The starting design is a 67-residue minibinder set against a bacterial class II aldolase/adducin family protein.

Target sequence: MSKSSQLPDAGREVERRLQLGRSYPSPQPPVFGSVEEERAHRKHKLAAAFRIFGKLGYDEGVMGHISARDPGEPETFWINPFGVSFNLITADDLMRVDLEGNVVEGEGYPHPGGIPLHSVILSLRPDIVSAAHTHSLYGRTWTTNGRSLPPASAESAVFFEKHGVYDSHAHGEGDKLVDALSGNRALLMKNHGLLTVGQSVDEAAYLFVSLEKICQSQIAAESIGSTQTMEPEQARRISNWFQPYHGWLNFQPLYQTILKEQPDLLDAYPSARSVS

Starting binder: MKKFDFNLKEDEVDWDFPDDMTDDEIYDKVIKLAIWAFKQGGKSKNFLELMKSDNPKVRDLAILSIM

This is the structural model for those sequences.
């Protein structure tokens, strides 16, 4: 029996269908029988997102944080502890914090850079389940020019009229976060890094990976000459077409890969431990 | 525990860190002040002064809280 037999039942079915790549209809998000199952799954996906970000080199020292709203206690959220490598985080390392910054569950100190940012986002946007922020190289580089990303490709068109530039002057002298985030999938935080949000951990994390690559490709394109952009109506059709489901779907290949490479992620997932 | 009032005006907020505060109390207070400052749109001179605090735990946490 291969190592894939060690996966949770729900995760094993999703991985099987994704690995085959020929299954129609398209993969669907799991449905849970309880809040407890949904919580365990969301924490598992959050840990996987950290591992993906670590593999991709998005962490910068101790910087970077990803949050996920608790499905049963929606005025609380899960976040990484301070000082733990993205490459080593497990679901059991995650800490739960309320929207006033109080630790509700877990040992140690949650990331002090994450609590203020994520508590404000999750307070002001109840539709958001997850937010991701790092100082990743290309995002950090692009945000130094203060410009939004043009719709140069189908990938960047996903963010057309759905991302903004946030001037977060250090030390409390920036634009209001809520105004900048107004209906957007992402913020380009000037001189700082990227922020993405989603209705799932999967969506927020995929949008981050995609946005980082878009920053990389735009830097390269502008280095070799002027670029042409898509017509606004064409770009807007793509931007409006993209839905939370598409963010979830596009994350699944990353998730499948990280599970195969780092199967210890499953050690802290209760479905793998046969809960009854 | 005294509930933090996030609707206070800046001059009503308690910005003091007495020398007998524990690490947990310092952490909690800096985090609450950082949330308050974000709700003000990030424009607080008193929060900026925390980033220059003579107390290295307060200073480090205040700086980290915006990263």
């Amino acid at each position: 029996m291969s190592k894939s037999s060690q996966l949770p039942d729900a995760g094993r079915e999703v991985e099987r269908r994704l690995q085959l790549g020929r299954s129609y209809p398209s993969p669907q998000p799991p449905v849970f029988g309880s809040v407890e199952e949904e919580r365990a799954h969301r924490k598992h996906k959050l840990a996987a997102a950290f591992r993906i970000f670590g593999k991709l080199g998005y962490d910068e020292g101790v910087m970077g944080h990803i949050s996920a709203r608790d499905p049963g206690e929606p005025e609380t959220f899960w976040i990484n502890p301070f000082g733990v490598s993205f490459n080593l985080i497990t679901a059991d390392d995650l800490m739960r914090v309320d929207l006033e910054g109080n630790v509700v569950e877990g040992e140690g100190y949650p990331h002090p850079g994450g609590i203020p940012l994520h508590s404000v986002i999750l307070s002001l946007r109840p539709d958001i389940v997850s937010a991701a922020h790092t100082h990743s190289l290309y995002g950090r580089t692009w945000t130094t020019n203060g410009r939004s990303l043009p719709p140069a490709s189908a990938e960047s068109a996903v963010f057309f009229e759905k991302h903004g530039v946030y001037d977060s002057h250090a030390h409390g002298e920036g634009d209001k976060l809520v105004d900048a985030l107004s209906g957007n999938r992402a913020l380009l935080m000037k001189n700082h890094g990227l922020l993405t949000v989603g209705q799932s951990v999967d969506e927020a994390a995929y949008l981050f990976v995609s946005l980082e690559k878009i920053c990389q490709s735009q830097i390269a394109a502008e280095s070799i000459g002027s670029t042409q952009t898509m017509e606004p109506e064409q770009a807007r059709r793509i931007s409006n077409w993209f839905q939370p489901y598409h963010g979830w779907l596009n994350f699944q290949p990353l998730y499948q890969t990280i599970l195969k490479e780092q199967p210890d992620l499953l050690d802290a997932y209760p479905s793998a431990r046969s809960v009854s | 525990m005294k509930k933090f009032d996030f609707n206070l005006k800046e001059d009503e907020v308690d910005w003091d860190f007495p020398d007998d505060m524990t690490d947990d109390e310092i952490y909690d207070k800096v985090i609450k002040l950082a949330i308050w400052a974000f709700k003000q749109g990030g424009k607080s001179k008193n929060f900026l002064e925390l980033m220059k605090s003579d107390n290295p735990k307060v200073r480090d946490l205040a700086i980290l809280s915006i990263m």

The binder's first helix lays Tyr27, Ile31, Ala34, Ile35 and Phe38 along a largely nonpolar stretch of the target that includes Pro110, Pro112, Ile115, Pro116 and Val120. Beside it, binder Asp24 and Lys32 hydrogen bond to target Tyr109 and Asn102. The third helix brings Leu61 and Leu64 against target Pro112, and the backbone of the binder's terminal Met67 hydrogen bonds to target His65, His133 and His135. All structures and binding outcomes here are computed predictions, with nothing measured.

## Variant 1: K39R+G42M+I66M

Together, these mutations leave predicted affinity about the same. Binder Arg39 and Met42 only graze the target, while Met66 trades isoleucine's contact with target Ala170 for a brush with His192. Binder Leu64 loses its backbone hydrogen bond to target Gly113. The starting design remains the baseline.

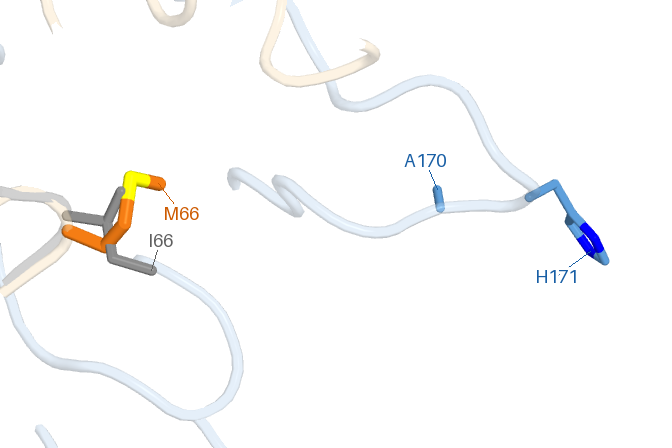
I66M near target Ala170 and His171, with the old side chain in gray, the new one in orange and target residues in blue. The close-ups each come from a single predicted structure, whose polar contacts are dashed; only those that persist from model to model count as bonds in the text.

## Variant 2: I31K

With I31K, predicted affinity decreases sharply. The isoleucine sits against target Pro112 and Ile115, whereas lysine leaves Pro112 and hydrogen bonds to the backbone of Gly101. That bond probably cannot repay the cost of putting a charge on a nonpolar patch.

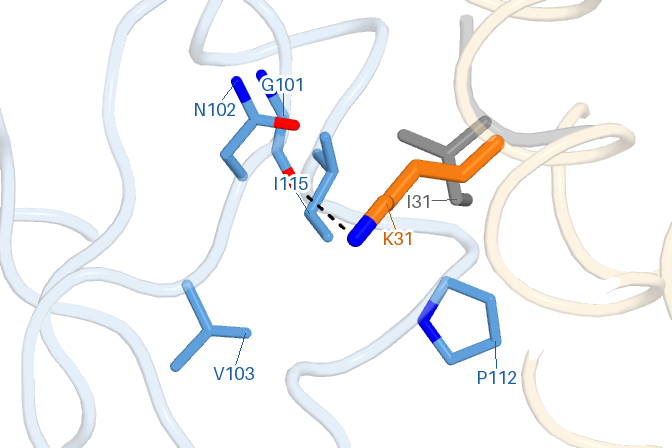
I31K with target Gly101, Pro112 and Ile115.

## Variant 3: K32F

K32F is predicted to be harmful. Phenylalanine still touches target Asn102 but cannot make lysine's hydrogen bond, which suggests that this spot needs a polar partner.

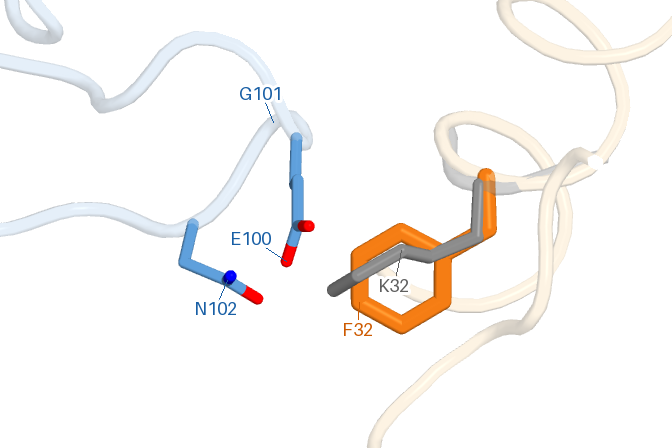
K32F beside target Glu100, Gly101 and Asn102.

## Variant 4: S65L

Predicted affinity decreases with S65L. Both serine and leucine merely skim target Pro112 and Pro116, but the binder loses contacts elsewhere, including Tyr27's with target Pro110 and its backbone hydrogen bonds to target Gly113 and His65. The extra bulk may nudge the binder out of position.

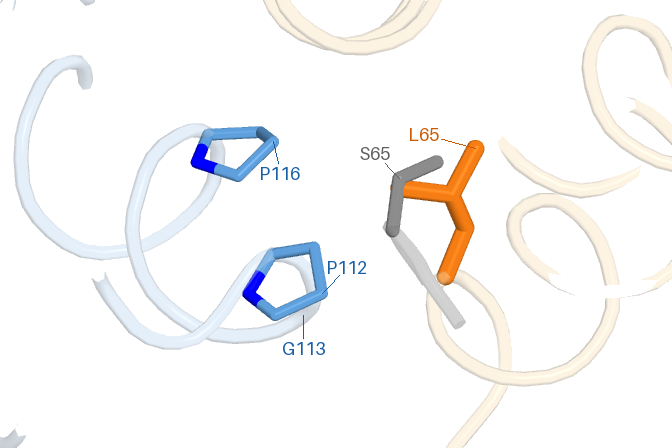
S65L near target Pro112, Gly113 and Pro116.

## Variant 5: Y27E

Y27E lowers predicted affinity. Tyrosine covers target Tyr109, Pro110 and Ile115 and hydrogen bonds to the Pro110 backbone. Glutamate keeps only the Tyr109 contact, and binder Asp24 loses its hydrogen bond to that residue. A broad ring seems to suit this surface better than a carboxylate.

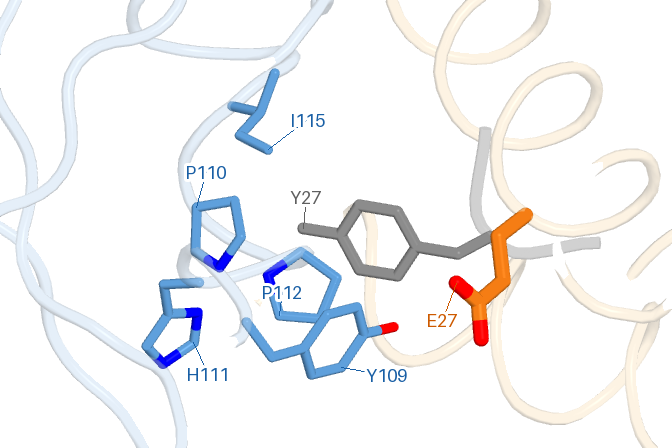
Y27E with target Tyr109, Pro110 and Ile115.

## Variant 6: M67Q

Predicted affinity increases with M67Q, which becomes the baseline. Glutamine keeps methionine's contacts with target Met63 and His135 and its backbone hydrogen bonds, and its backbone now also bonds to target His192. A polar side chain of similar length may let the chain end settle better among the histidines.

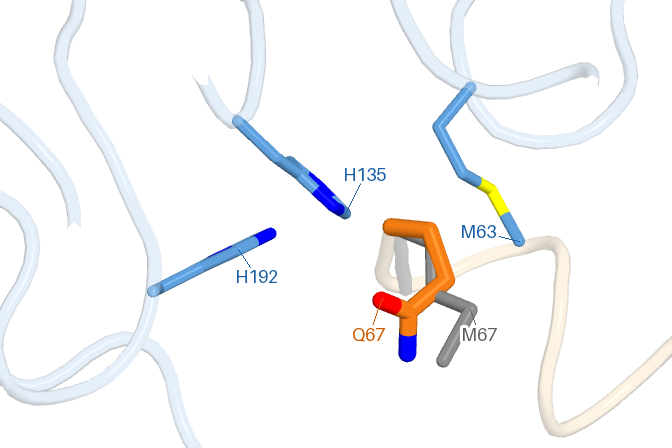
M67Q among target Met63, His135 and His192.

## Variant 7: S44K

S44K is predicted to be harmless but brings no gain, so it is not kept. In this binder loop, serine has no consistent contact with the target, and lysine only brushes target Ser168.

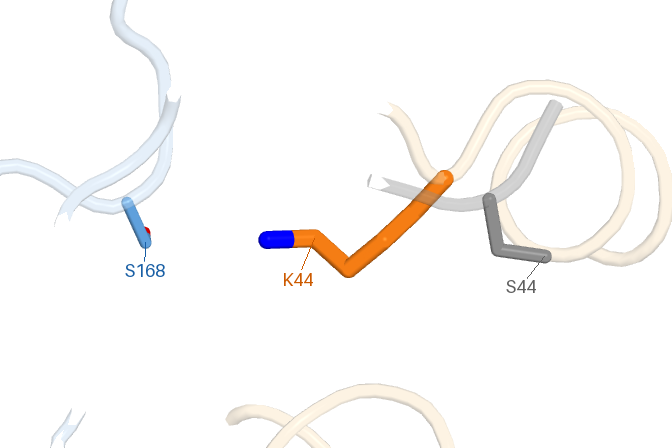
S44K near target Ser168.

## Variant 8: K43M

Predicted affinity holds steady with K43M. In the baseline, the lysine rests against target Gly172. Methionine lies against target His169 and makes backbone hydrogen bonds with Ala170 and Gly172, while binder Gly41 pairs with the backbone of target Gly174. The added bonds bring no clear benefit, and the baseline stands.

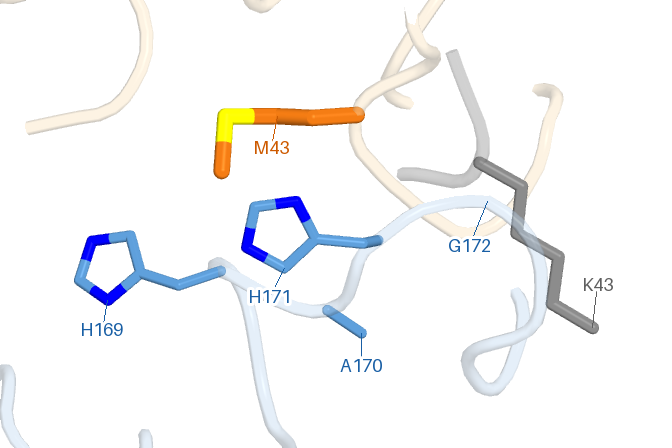
K43M with target His169, Ala170 and Gly172, the old binder laid onto the new pose.

## Variant 9: I31V+K43M+S44K

This combination is predicted to be helpful, and it becomes the baseline. Binder Val31 keeps target Pro112 and Ile115 but gives up the baseline's contact with Pro116. Binder Met43 and Gly41 repeat their backbone pairing, and Lys44 now hydrogen bonds to the backbone of target Gly172 and forms a salt bridge with Glu173.

Met43 may arrange the loop so that Lys44 can engage, since neither helps alone. I31V is never tested separately, however, so the credit cannot be assigned.

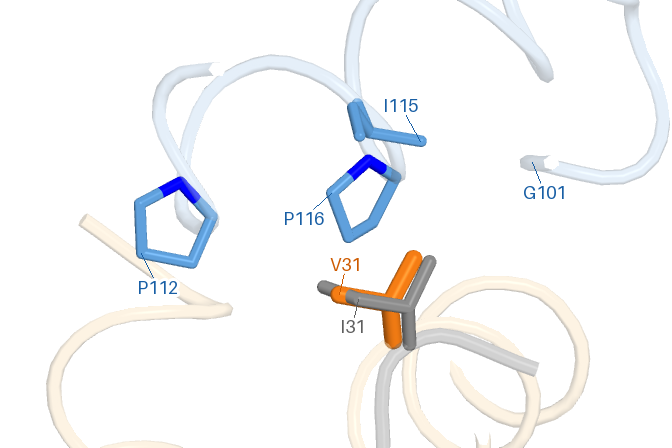
I31V with target Pro112, Ile115 and Pro116.

## Variant 10: L48Q

L48Q makes little difference to predicted affinity and is set aside. Leucine, on the binder's second helix, leans on target His171, while glutamine just grazes Gly172. The leucine contact appears dispensable.

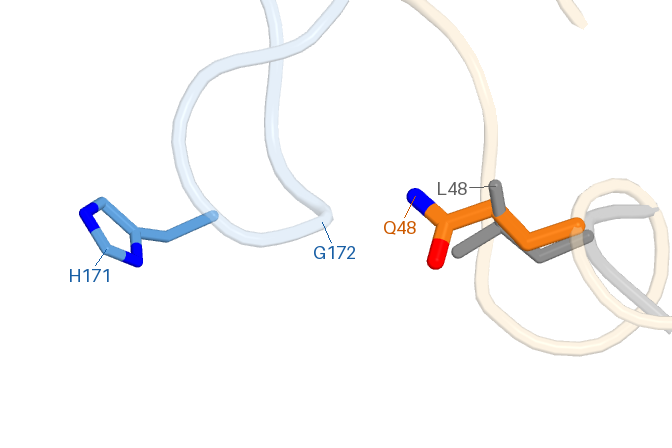
L48Q beside target His171 and Gly172.

## Variant 11: V31L+G42E+I66L

Predicted affinity decreases for this set. Binder Leu31 adds a contact with target Pro116, but Glu42 loses glycine's light touch on the target loop, and Leu66 loses the backbone hydrogen bond that Ile66 now makes to target His169. The binder's Gly41 pairing and Lys44 salt bridge also disappear. A loosened grip on the target loop is a plausible cause, though no single mutation can be blamed.

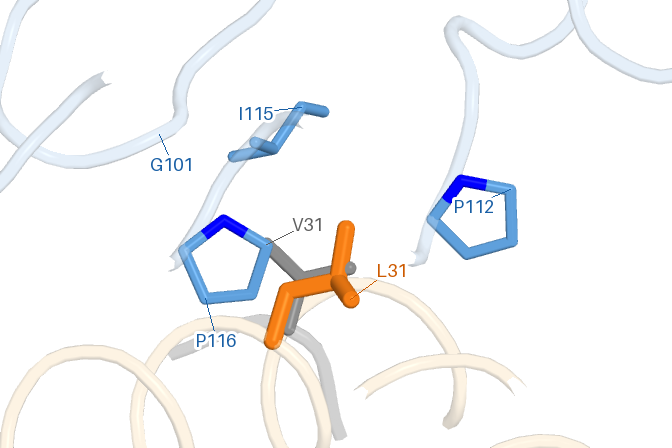
V31L with target Pro112, Ile115 and Pro116.

## Variant 12: L64M

L64M is predicted to be neutral and is not carried forward. Methionine meets target Met63, Phe82 and Pro112 just as leucine does, so this pocket appears to accept either hydrophobic shape.

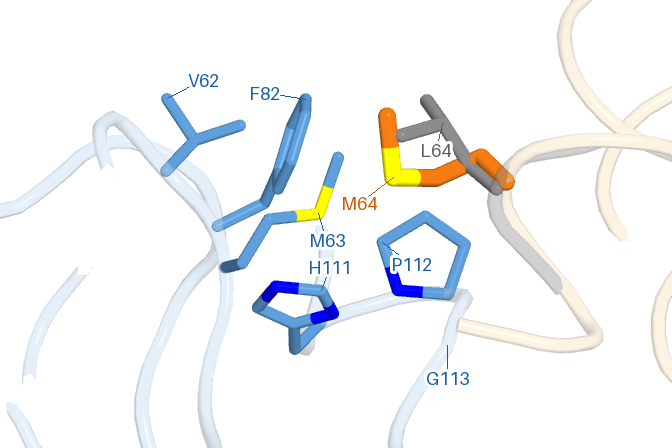
L64M with target Met63, Phe82 and Pro112.

## Variant 13: I35Y+K39D+G41E

These mutations are predicted to be very harmful, and the binder can no longer be placed reliably. In the baseline, binder Ile35 touches target Pro116, Lys39 touches target Val120, and Gly41 pairs with target Gly174. A bulky ring, an acid beside a nonpolar surface or a stiffer loop could each be responsible.

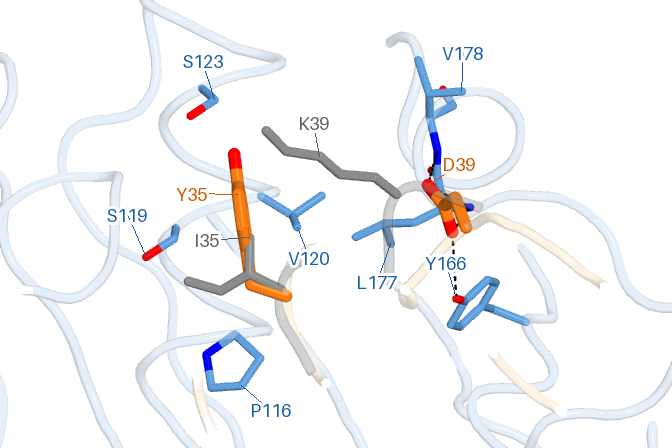
I35Y and K39D near target Pro116, Ser119, Val120 and Leu177.

## Variant 14: F38H

With F38H, predicted affinity is essentially unchanged, and the baseline stays. Histidine touches target Pro116, Leu117 and Val120 as phenylalanine does, so a more polar ring seems tolerable here.

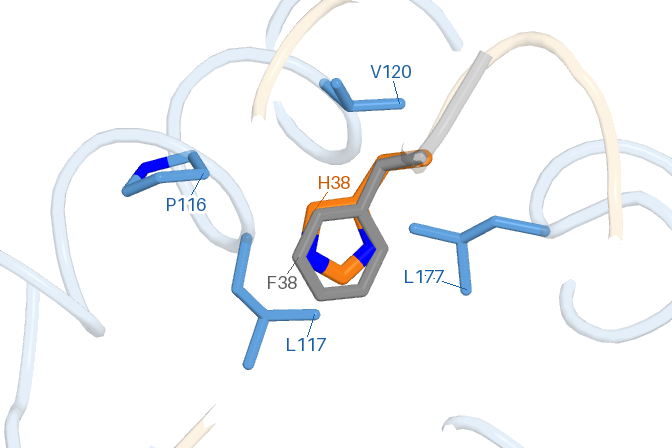
F38H against target Pro116, Leu117 and Val120.

## Variant 15: F38A

F38A increases predicted affinity and becomes the baseline. Alanine keeps only the contact with target Pro116. Binder Ile35 gains target Ile115, while Tyr27 loses it and Lys39 eases off target Val120. The contacts alone do not explain the improvement, though removing the ring may let the helix seat more comfortably.

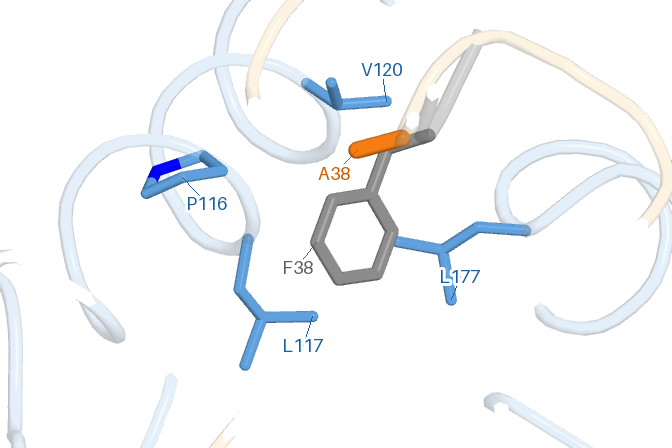
F38A against target Pro116, Leu117 and Val120.

## Variant 16: I35A+K39E+L64E

Predicted affinity decreases steeply, and no trustworthy bound arrangement emerges. Binder Ile35 had covered target Glu100, Ile115 and Pro116, Leu64 had filled the pocket at target Met63, Phe82 and Pro112, and Lys39 had made only light contact. Shrinking one hydrophobic anchor while charging another is a likely cause, but the effects cannot be separated.

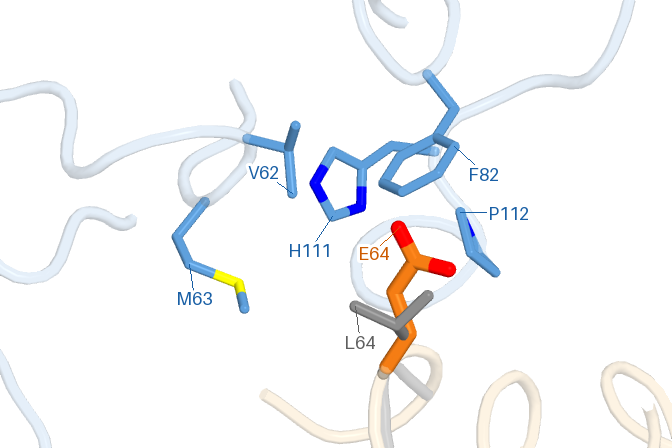
L64E with target Met63, Phe82 and Pro112, the variant laid onto the earlier design's pose.

## Variant 17: K32N+L61V+Q67H

The predicted effect is strongly harmful. Binder Asn32 loses the hydrogen bond to target Asn102, and the shorter Val61 scarcely reaches target Pro112. Binder His67 still bonds to target His65, His133 and His192, but loses the Met63 contact and the backbone bond to His135. Binder Lys44 also releases target Gly172. The damage may be cumulative, with the loss at position 32 echoing K32F.

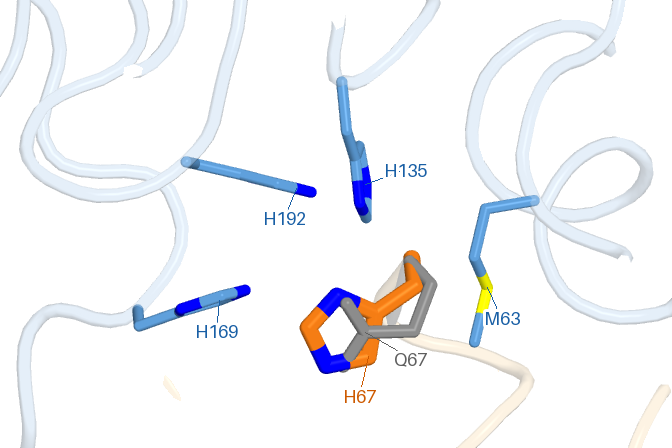
Q67H among target Met63, His135, His169 and His192.

## What the target wants

The best design is variant 15, carrying I31V+F38A+K43M+S44K+M67Q. Its predicted affinity is far higher than the starting design's, and its interface is modelled with confidence.

Final binder: MKKFDFNLKEDEVDWDFPDDMTDDEIYDKVVKLAIWAAKQGGMKKNFLELMKSDNPKVRDLAILSIQ

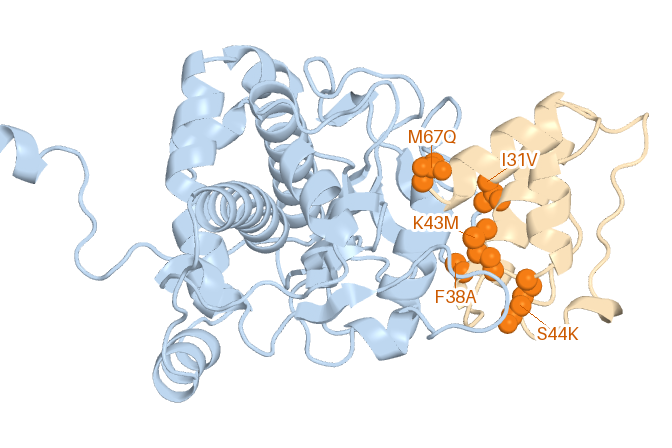
The final complex, with the target in pale blue, the binder in pale orange and side chains that differ from the start as orange spheres.

The predictions favor nonpolar cover for the target's Pro112, Ile115 and Pro116. On the binder, that means compact aliphatic residues at positions 31 and 35, alanine rather than a ring at 38, and leucine at 61, although 35 and 61 are only changed alongside other positions. Leucine or methionine at 64 suits the pocket by target Phe82.

Around this core, they favor binder Tyr27 against target Tyr109 and Pro110, Lys32 bonding to target Asn102, and a terminal Gln67 with its backbone among the target's histidines. Binder Gly41, Met43 and Lys44 hold the target loop from His169 to Gly174, largely through backbone hydrogen bonds.

The changes to avoid are a charge at binder position 31, an acid in place of Tyr27, loss of the hydrogen bond at 32 and bulk at 65. Acids at 39, 41, 42 and 64 are suspect too, though they appear only in combinations.